Notes on a minibinder for an archaeal CoA transferase

The chemical problem at this site is a mixed surface. One helix of the target presents small alanines and larger aliphatic side chains, with acidic, basic and amide groups scattered among them. Beside it, strands and a short loop offer more nonpolar surface, along with backbone polar groups and a nearby acid. A binder therefore has to cover greasy patches closely without stranding polar groups or setting like charges against each other. The target is a CoA transferase from Archaea, and the chain used may be only one domain of it. The binder is a 76-residue helical minibinder. Structures and outcomes alike were computed with a prediction model, not measured, and real binding may differ.

Target sequence: MPYRAFQAADGEVAIAVGSDAQWAKLVAALELTLPEDAEWSTNPSRVTDRVRVETCVAKAVAPLTRAEVEARLVGVPCAPVNRILEALDDAQAKATGARIETDGVPHVASPHRFHT
Starting binder sequence: MSQSEMLQKFLKLVDEVKEIYKNREEVSKEEVEELLQRVENLEKELEENKHNYSEDFTEFVMKILKQMMFLVMILI

In the starting model, two binder helices met the target. On helix 1, binder F10, L11 and V14 lay along target A91, Q92, A95 and L88, while D15 hydrogen-bonded to Q92. Binder K18 formed a salt bridge with target D89, and Y21 rested on V81 and L85. On helix 3, binder F60 covered A91, K94 and F114, and I64 sat against A87 and A91. Further along, binder F70 filled a nonpolar patch made by A14, A16, P77, C78 and I84, L71 touched I84, and I74 reached Y3, R4 and A14. Each mutant below was compared with the parent sequence, meaning the best design up to that point.

The first mutant, Q3R/D56E/F60N/L71S, was a large predicted loss, and the parent sequence stayed unchanged. In the parent, Q3 hydrogen-bonded to the backbone of target H115, F60 covered A91, K94 and F114, and L71 met I84; D56 had no steady contact. The model could not place the mutant with confidence, so no new contacts could be read. Swapping nonpolar F60 and L71 for small polar side chains may have contributed, but the four edits were not separated.

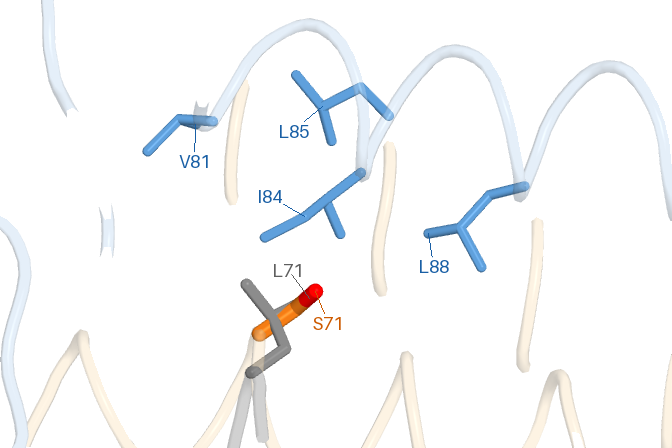
Close-up of the L71S edit, with the old side chain in gray, the new one in orange and target residues V81, I84, L85 and L88 in blue. The close-ups each come from a single predicted structure, whose polar contacts are dashed; the text follows the consensus of the predictions, so the two can differ.

Next came V14T/Q67Y, which ended behind the parent sequence in the prediction and was not kept. On helix 1, T14 still lay against target L88 and Q92, as V14 had. On helix 3, Y67 made firmer contact with I84 and A87 than Q67 had, yet M68 lost its contact with L88. Threonine is close to valine in size but more polar, which may suit the L88 side of this contact less well.

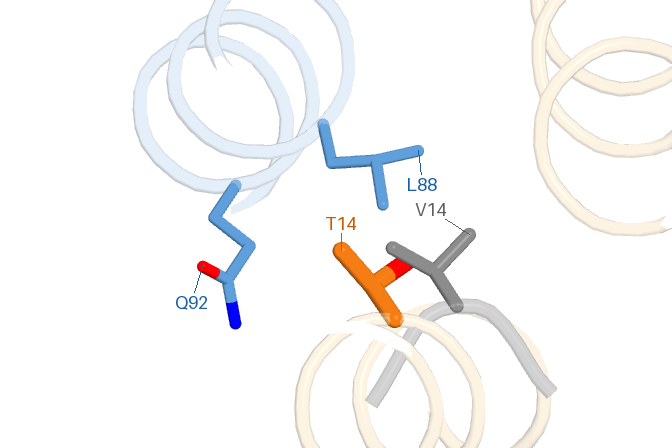
Close-up of the V14T edit with target residues L88 and Q92.

With L71I/I76Q, the prediction showed a gain, and both edits were carried into the parent sequence. Binder I71, on helix 3, kept the contact with target I84 that L71 had made. Position 76, in the loop at the end of the chain, had no steady target contact before or after. The listed contacts therefore do not explain the improvement, and nothing shows which edit mattered.

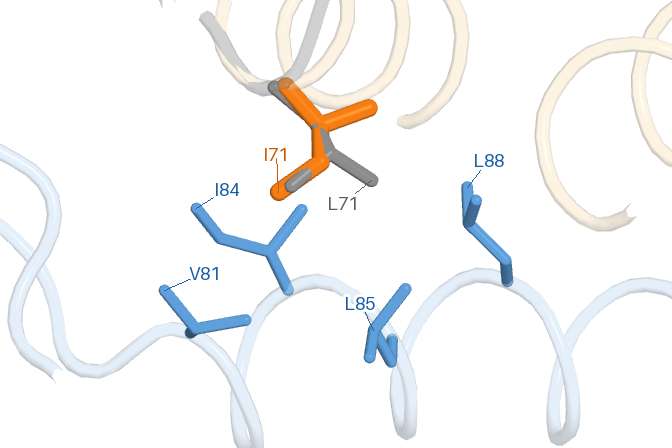
Close-up of the L71I edit with target residues V81, I84, L85 and L88.

The mutant L7T/V14I/F60Y/I71L also came out ahead in the prediction, and all four edits joined the parent sequence, returning position 71 to leucine. T7 brushed target A95 much as L7 had, I14 held V14's contacts with L88 and Q92, and L71 still met I84. The clearest change was on helix 3: Y60 gave up F60's contacts with K94 and F114, kept A91, and gained hydrogen bonds to D90 and to the backbone of A91. M68 lost its contact with L88. Tyrosine's hydroxyl, absent from phenylalanine, may have helped by satisfying polar groups here, though the edits came together.

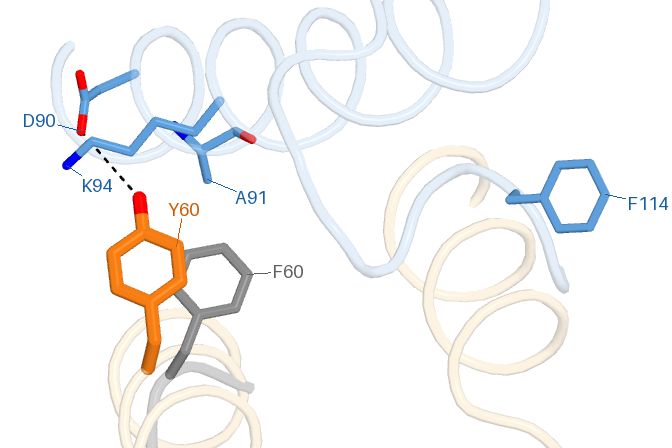
Close-up of the F60Y edit with target residues D90, A91, K94 and F114.

R24M/Q67E/F70Y/I74G was a large predicted loss and was dropped. In the parent, R24 formed a salt bridge with target E12, Q67 only grazed R83, I84 and A87, F70 filled the patch around A14, A16, P77, C78, A79 and I84, and I74 covered R4 and A14. No confident placement emerged for the mutant. Methionine carries no charge to pair with E12, which may be part of the cost.

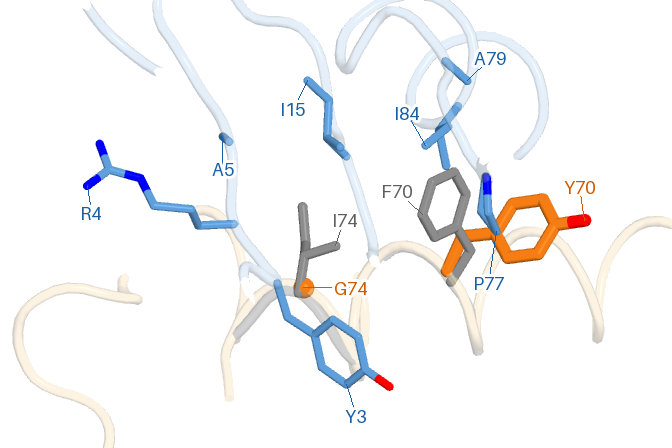
Close-up of the F70Y and I74G edits, with the mutant laid onto the earlier design's pose and target residues Y3, R4, A5, I15, P77, A79 and I84 drawn.

The combination D15T/I64V/L71K/M73I fell far behind the parent sequence in the prediction and was not kept. It altered D15, which hydrogen-bonded to target Q92; I64, which sat on A87 and A91; L71, which met I84; and M73, which only grazed Y3. Again the model gave no reliable pose. A charged lysine is a poor match for nonpolar I84, which may have weighed against the mutant.

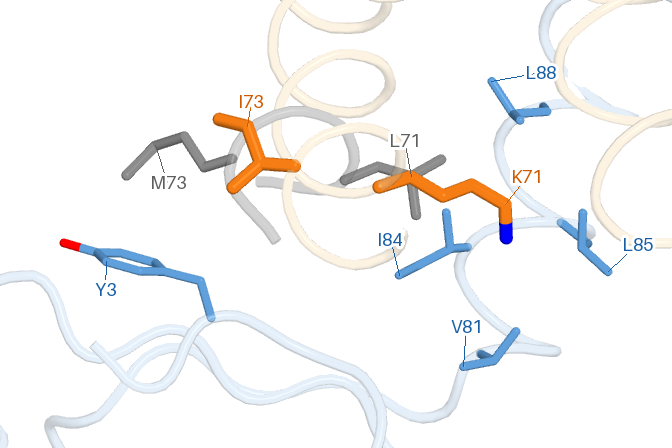
Close-up of the L71K and M73I edits with target residues Y3, V81, I84, L85 and L88.

For Y60F/I74D, the predicted loss was large, and the parent sequence was retained. F60 touched target A91 and F114 but lost both of Y60's hydrogen bonds. D74 gained contact with A5, including a hydrogen bond to its backbone, but sat close to E12. Elsewhere, F70 moved off P77 and C78 towards Y3 and R4, Y21 lost its hydrogen bond to E12, and M68 regained L88. Repulsion between the acids D74 and E12 probably contributed.

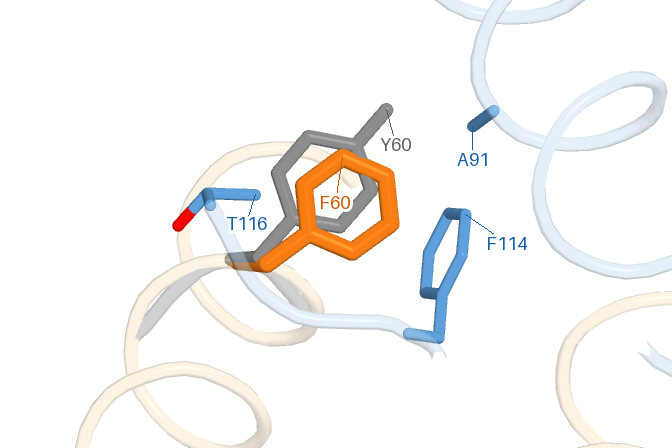
Close-up of the Y60F edit, with the old binder laid onto the new pose and target residues A91, F114 and T116 drawn.

Y21W/F70G brought another large predicted loss and was set aside. W21 still covered target V81 and L85 but lost Y21's hydrogen bond to E12. G70 had no steady target contact, where F70 had covered six residues. The whole pose shifted, and I64 came away from A87. Glycine has no side chain to fill the nonpolar patch, a likely part of the problem.

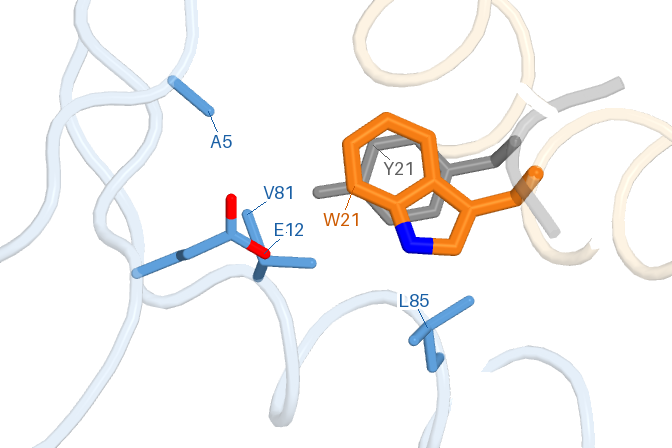
Close-up of the Y21W edit with target residues A5, E12, V81 and L85.

The mutant D15S/Q67E was predicted to perform about as well as the parent sequence, and it was not carried forward. S15 kept the hydrogen bond to target Q92 that D15 had made. E67 only skimmed I84 and L88, much as Q67 had skimmed R83, I84 and A87. F10 gained contact with A95, and I14 with A91. Serine can hydrogen-bond as aspartate does, which may be why this pair cost so little.

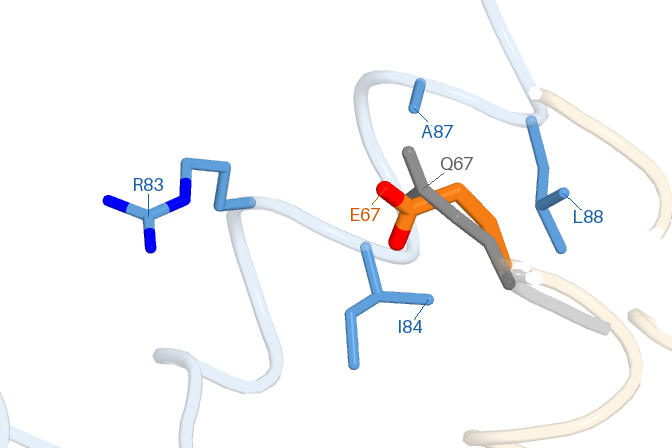
Close-up of the Q67E edit with target residues R83, I84, A87 and L88.

L11D/F70M came out behind in the prediction and was not adopted. D11 hydrogen-bonded to target Q92 and still touched A95, the two residues L11 had covered. M70 kept A14, P77 and I84 but lost F70's contacts with A16, C78 and A79. T7 gained firmer contact with A95 and I14 reached A91, while Y60 lost its hydrogen bond to the backbone of A91. Methionine lacks an aromatic ring, which may explain its poorer cover of this patch.

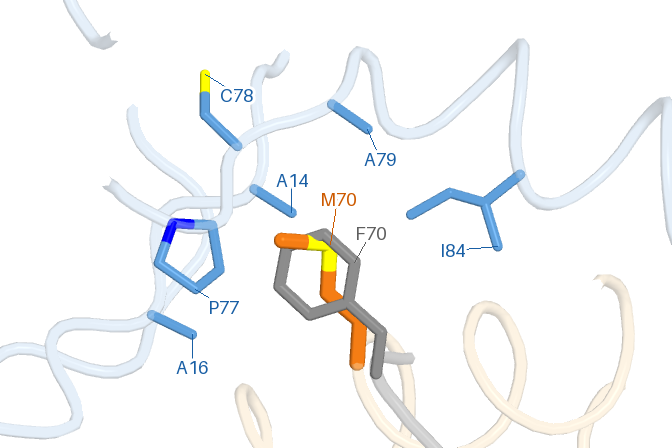
Close-up of the F70M edit with target residues A14, A16, P77, C78, A79 and I84.

With F10L/Y60F/F70D/M73P, the prediction showed a large loss, and the parent sequence stood. The edits touched F10, which lay on target A91; Y60, with its hydrogen bonds to D90 and the A91 backbone; F70 in its nonpolar patch; and M73, which grazed Y3. The model found no placement it could trust. A charged aspartate at position 70 would be poorly suited to that patch, one plausible factor among four edits.

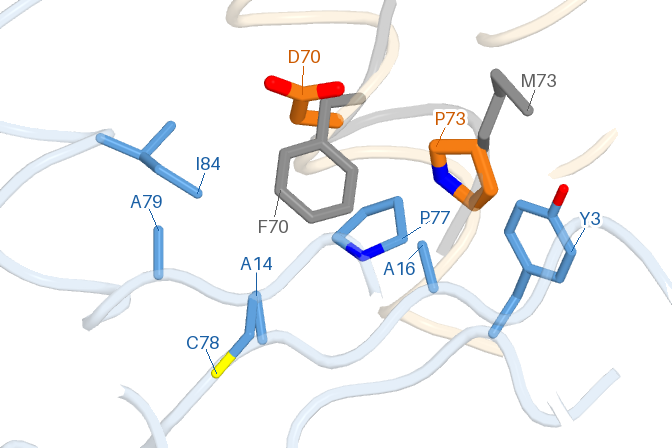
Close-up of the F70D and M73P edits with target residues Y3, A14, A16, P77, C78, A79 and I84.

F10Y/D15N/Y60M/F70Y was far behind the parent sequence in the prediction and was rejected. Y10 only skimmed target A91 and A95, and N15 preserved the hydrogen bond to Q92. M60 had no steady contact at all. Y70 hydrogen-bonded to the backbone of A14, P77 and C78 and still covered A14, A16 and I84. Q67 gained A87 and M68 gained L88, but K18 lost L88, Y21 lost L85 and I64 lost A87. Methionine cannot replace tyrosine's hydroxyl at position 60, which may have hurt.

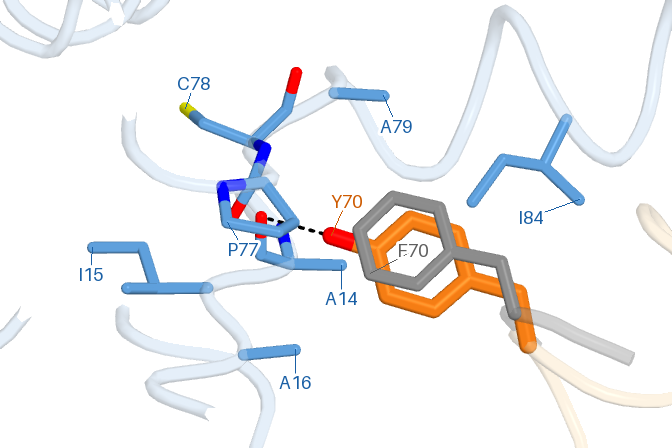
Close-up of the F70Y edit with target residues A14, I15, A16, P77, C78, A79 and I84.

The pair Y21V/I74Y produced a large predicted loss and left the parent sequence as it was. Y21 had hydrogen-bonded to target E12 while covering V81 and L85, and I74 had covered R4 and A14. The mutant had no dependable pose to compare. Valine has no hydroxyl with which to keep the E12 hydrogen bond, a possible contribution to the loss.

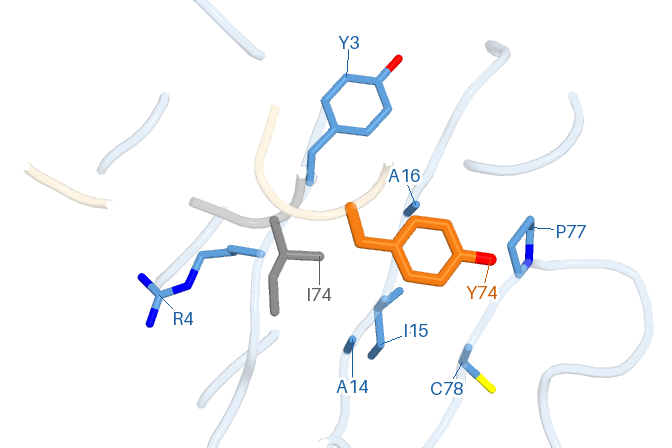
Close-up of the I74Y edit with target residues Y3, R4, A14, I15, A16, P77 and C78.

T7L/L71W was also a large predicted loss, so the parent sequence kept T7 and L71. T7 had only brushed target A95, whereas L71 had sat against I84. The model again failed to settle on a placement. Tryptophan is much bulkier than leucine and may not have fitted beside I84, although the change at position 7 cannot be ruled out.

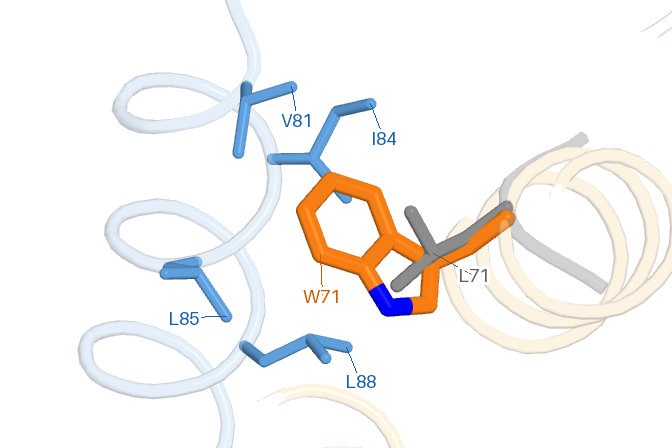
Close-up of the L71W edit with target residues V81, I84, L85 and L88.

F10M/L11F/Y60K/M73F was predicted to be far worse than the parent sequence and was not kept. M10 and K60 both lost steady contact with the target, whereas F11 held Q92 and A95 as L11 had, and F73 made firmer contact with Y3. The pose shifted: M68 gained L88 and L71 gained L85, while K18 lost L88, I64 lost A87 and F70 lost C78. Losing the aromatic rings at positions 10 and 60 may have loosened the grip around A91.

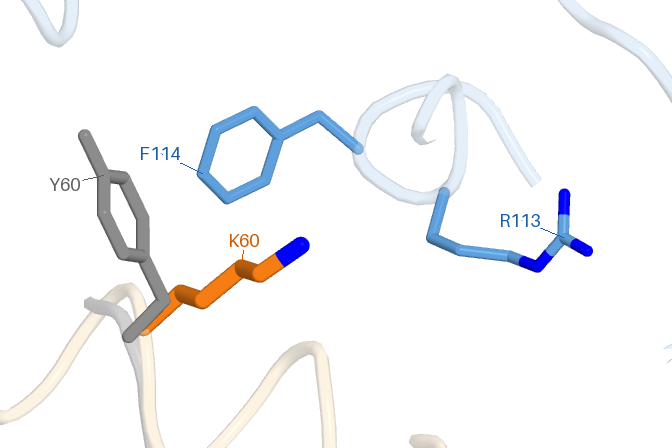
Close-up of the Y60K edit, with the old binder laid onto the new pose and target residues R113 and F114 drawn.

With Y60F/I74L there was a plain predicted loss, and neither edit was adopted. F60 touched target A91 and K94 but made neither of Y60's hydrogen bonds. L74 kept R4 and A14 and added Y3. I14 gained A91 and F70 gained Y3, while F10 lost A91 and I64 lost A87. Since L74 held its ground, the missing hydroxyl at position 60 is a reasonable suspect, though not an isolated one.

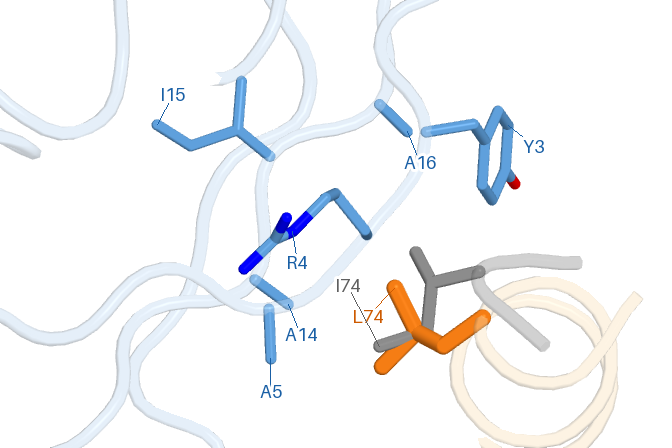
Close-up of the I74L edit with target residues Y3, R4, A5, A14, I15 and A16.

I14S/F70Y fell well short of the parent sequence in the prediction and was discarded. Y70 kept all of F70's contacts and added hydrogen bonds to the backbone of target A14, P77, C78 and A79. On helix 1, however, S14 merely grazed L88 and lost Q92, and both D15 and K18 lost their hydrogen bonds to Q92. Serine is smaller and more polar than isoleucine, which probably weakened this part of the modelled interface.

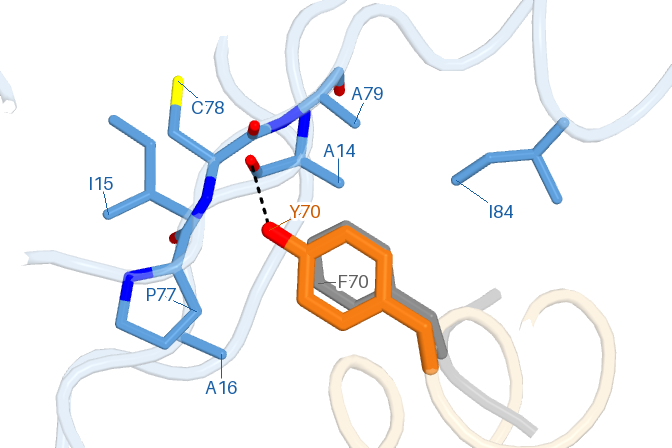
Close-up of the F70Y edit with target residues A14, I15, A16, P77, C78, A79 and I84.

L11M/Y21L gave a large predicted loss and was not carried forward. At position 11 the binder's backbone hydrogen-bonded to target Q92, and the methionine side chain covered A95 and T96. L21 kept L85 but lost V81 and the hydrogen bond to E12. M68 gained L88. Leucine cannot make tyrosine's side-chain hydrogen bond, which may account for some of the loss.

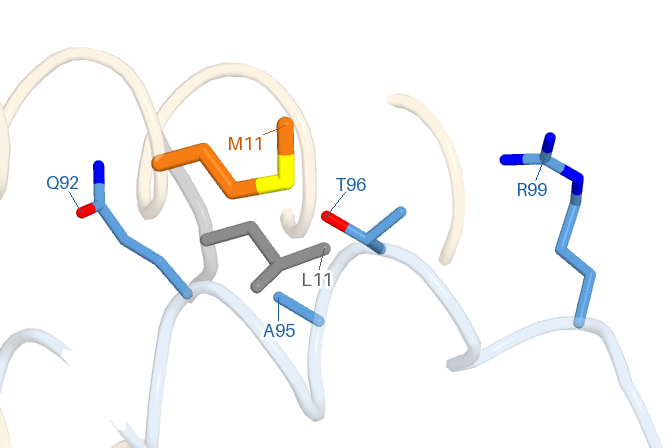
Close-up of the L11M edit with target residues Q92, A95, T96 and R99.

L11S/R24H/I64N/F70Y was a large predicted loss as well, and the parent sequence was unchanged. The edits replaced L11, which covered target Q92 and A95; R24, in its salt bridge with E12; I64, which sat on A87 and A91; and F70 in its nonpolar patch. No confident pose came back. Placing polar S11 and N64 where aliphatic side chains had met alanines may have contributed.

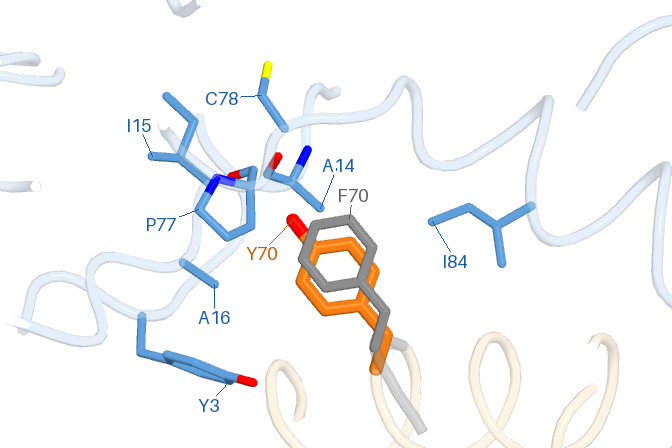
Close-up of the F70Y edit with target residues Y3, A14, I15, A16, P77, C78 and I84.

Final binder sequence: MSQSEMTQKFLKLIDEVKEIYKNREEVSKEEVEELLQRVENLEKELEENKHNYSEDFTEYVMKILKQMMFLVMILQ

The overall best was the mutant that brought in L7T/V14I/F60Y/I71L on top of I76Q. It differed from the starting design by L7T, V14I, F60Y and I76Q, with position 71 back at its original leucine, and it was a large predicted gain over that start. Its modelled interface was confident.

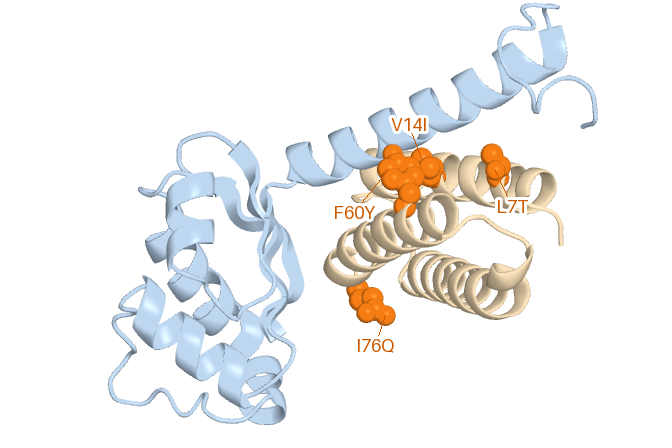
The whole final complex, with the target in pale blue, the binder in pale orange and the side chains that differ from the start as orange spheres.

The predictions favor a binder that presents two helices with distinct jobs. On helix 1, F10, L11 and I14 cover the target's A91, Q92, A95 and L88; position 14 wants an aliphatic side chain, since isoleucine was in a winning mutant and threonine and serine in losing ones. D15 and K18 add polar contacts to Q92 and D89, and serine at 15 was tolerated in one pair. Y21 and R24 both engage E12, and every mutant that changed either was a large predicted loss.

On helix 3, tyrosine is the favored choice at position 60, where its ring meets A91 and its hydroxyl can serve D90 and the A91 backbone; N, F, M and K all appeared in losing mutants. I64 should stay aliphatic against A87 and A91. Position 71 accepted leucine or isoleucine beside I84, but not serine, lysine or tryptophan in the combinations tried. F70 looks best left as phenylalanine. Tyrosine there was in a losing mutant every time, even when it added hydrogen bonds, and the contacts do not say why. I74 is best kept aliphatic, and an acid there risks repulsion from E12.

More contacts did not always mean a better prediction: M68 met L88 in several losing mutants and not in the best design. Every mutant changed at least two positions, so these preferences are leads to test one edit at a time. What to avoid is clearer: polar or charged side chains against the alanine and I84 patches, lost aromatic rings at positions 10, 60 and 70, and lost partners for E12.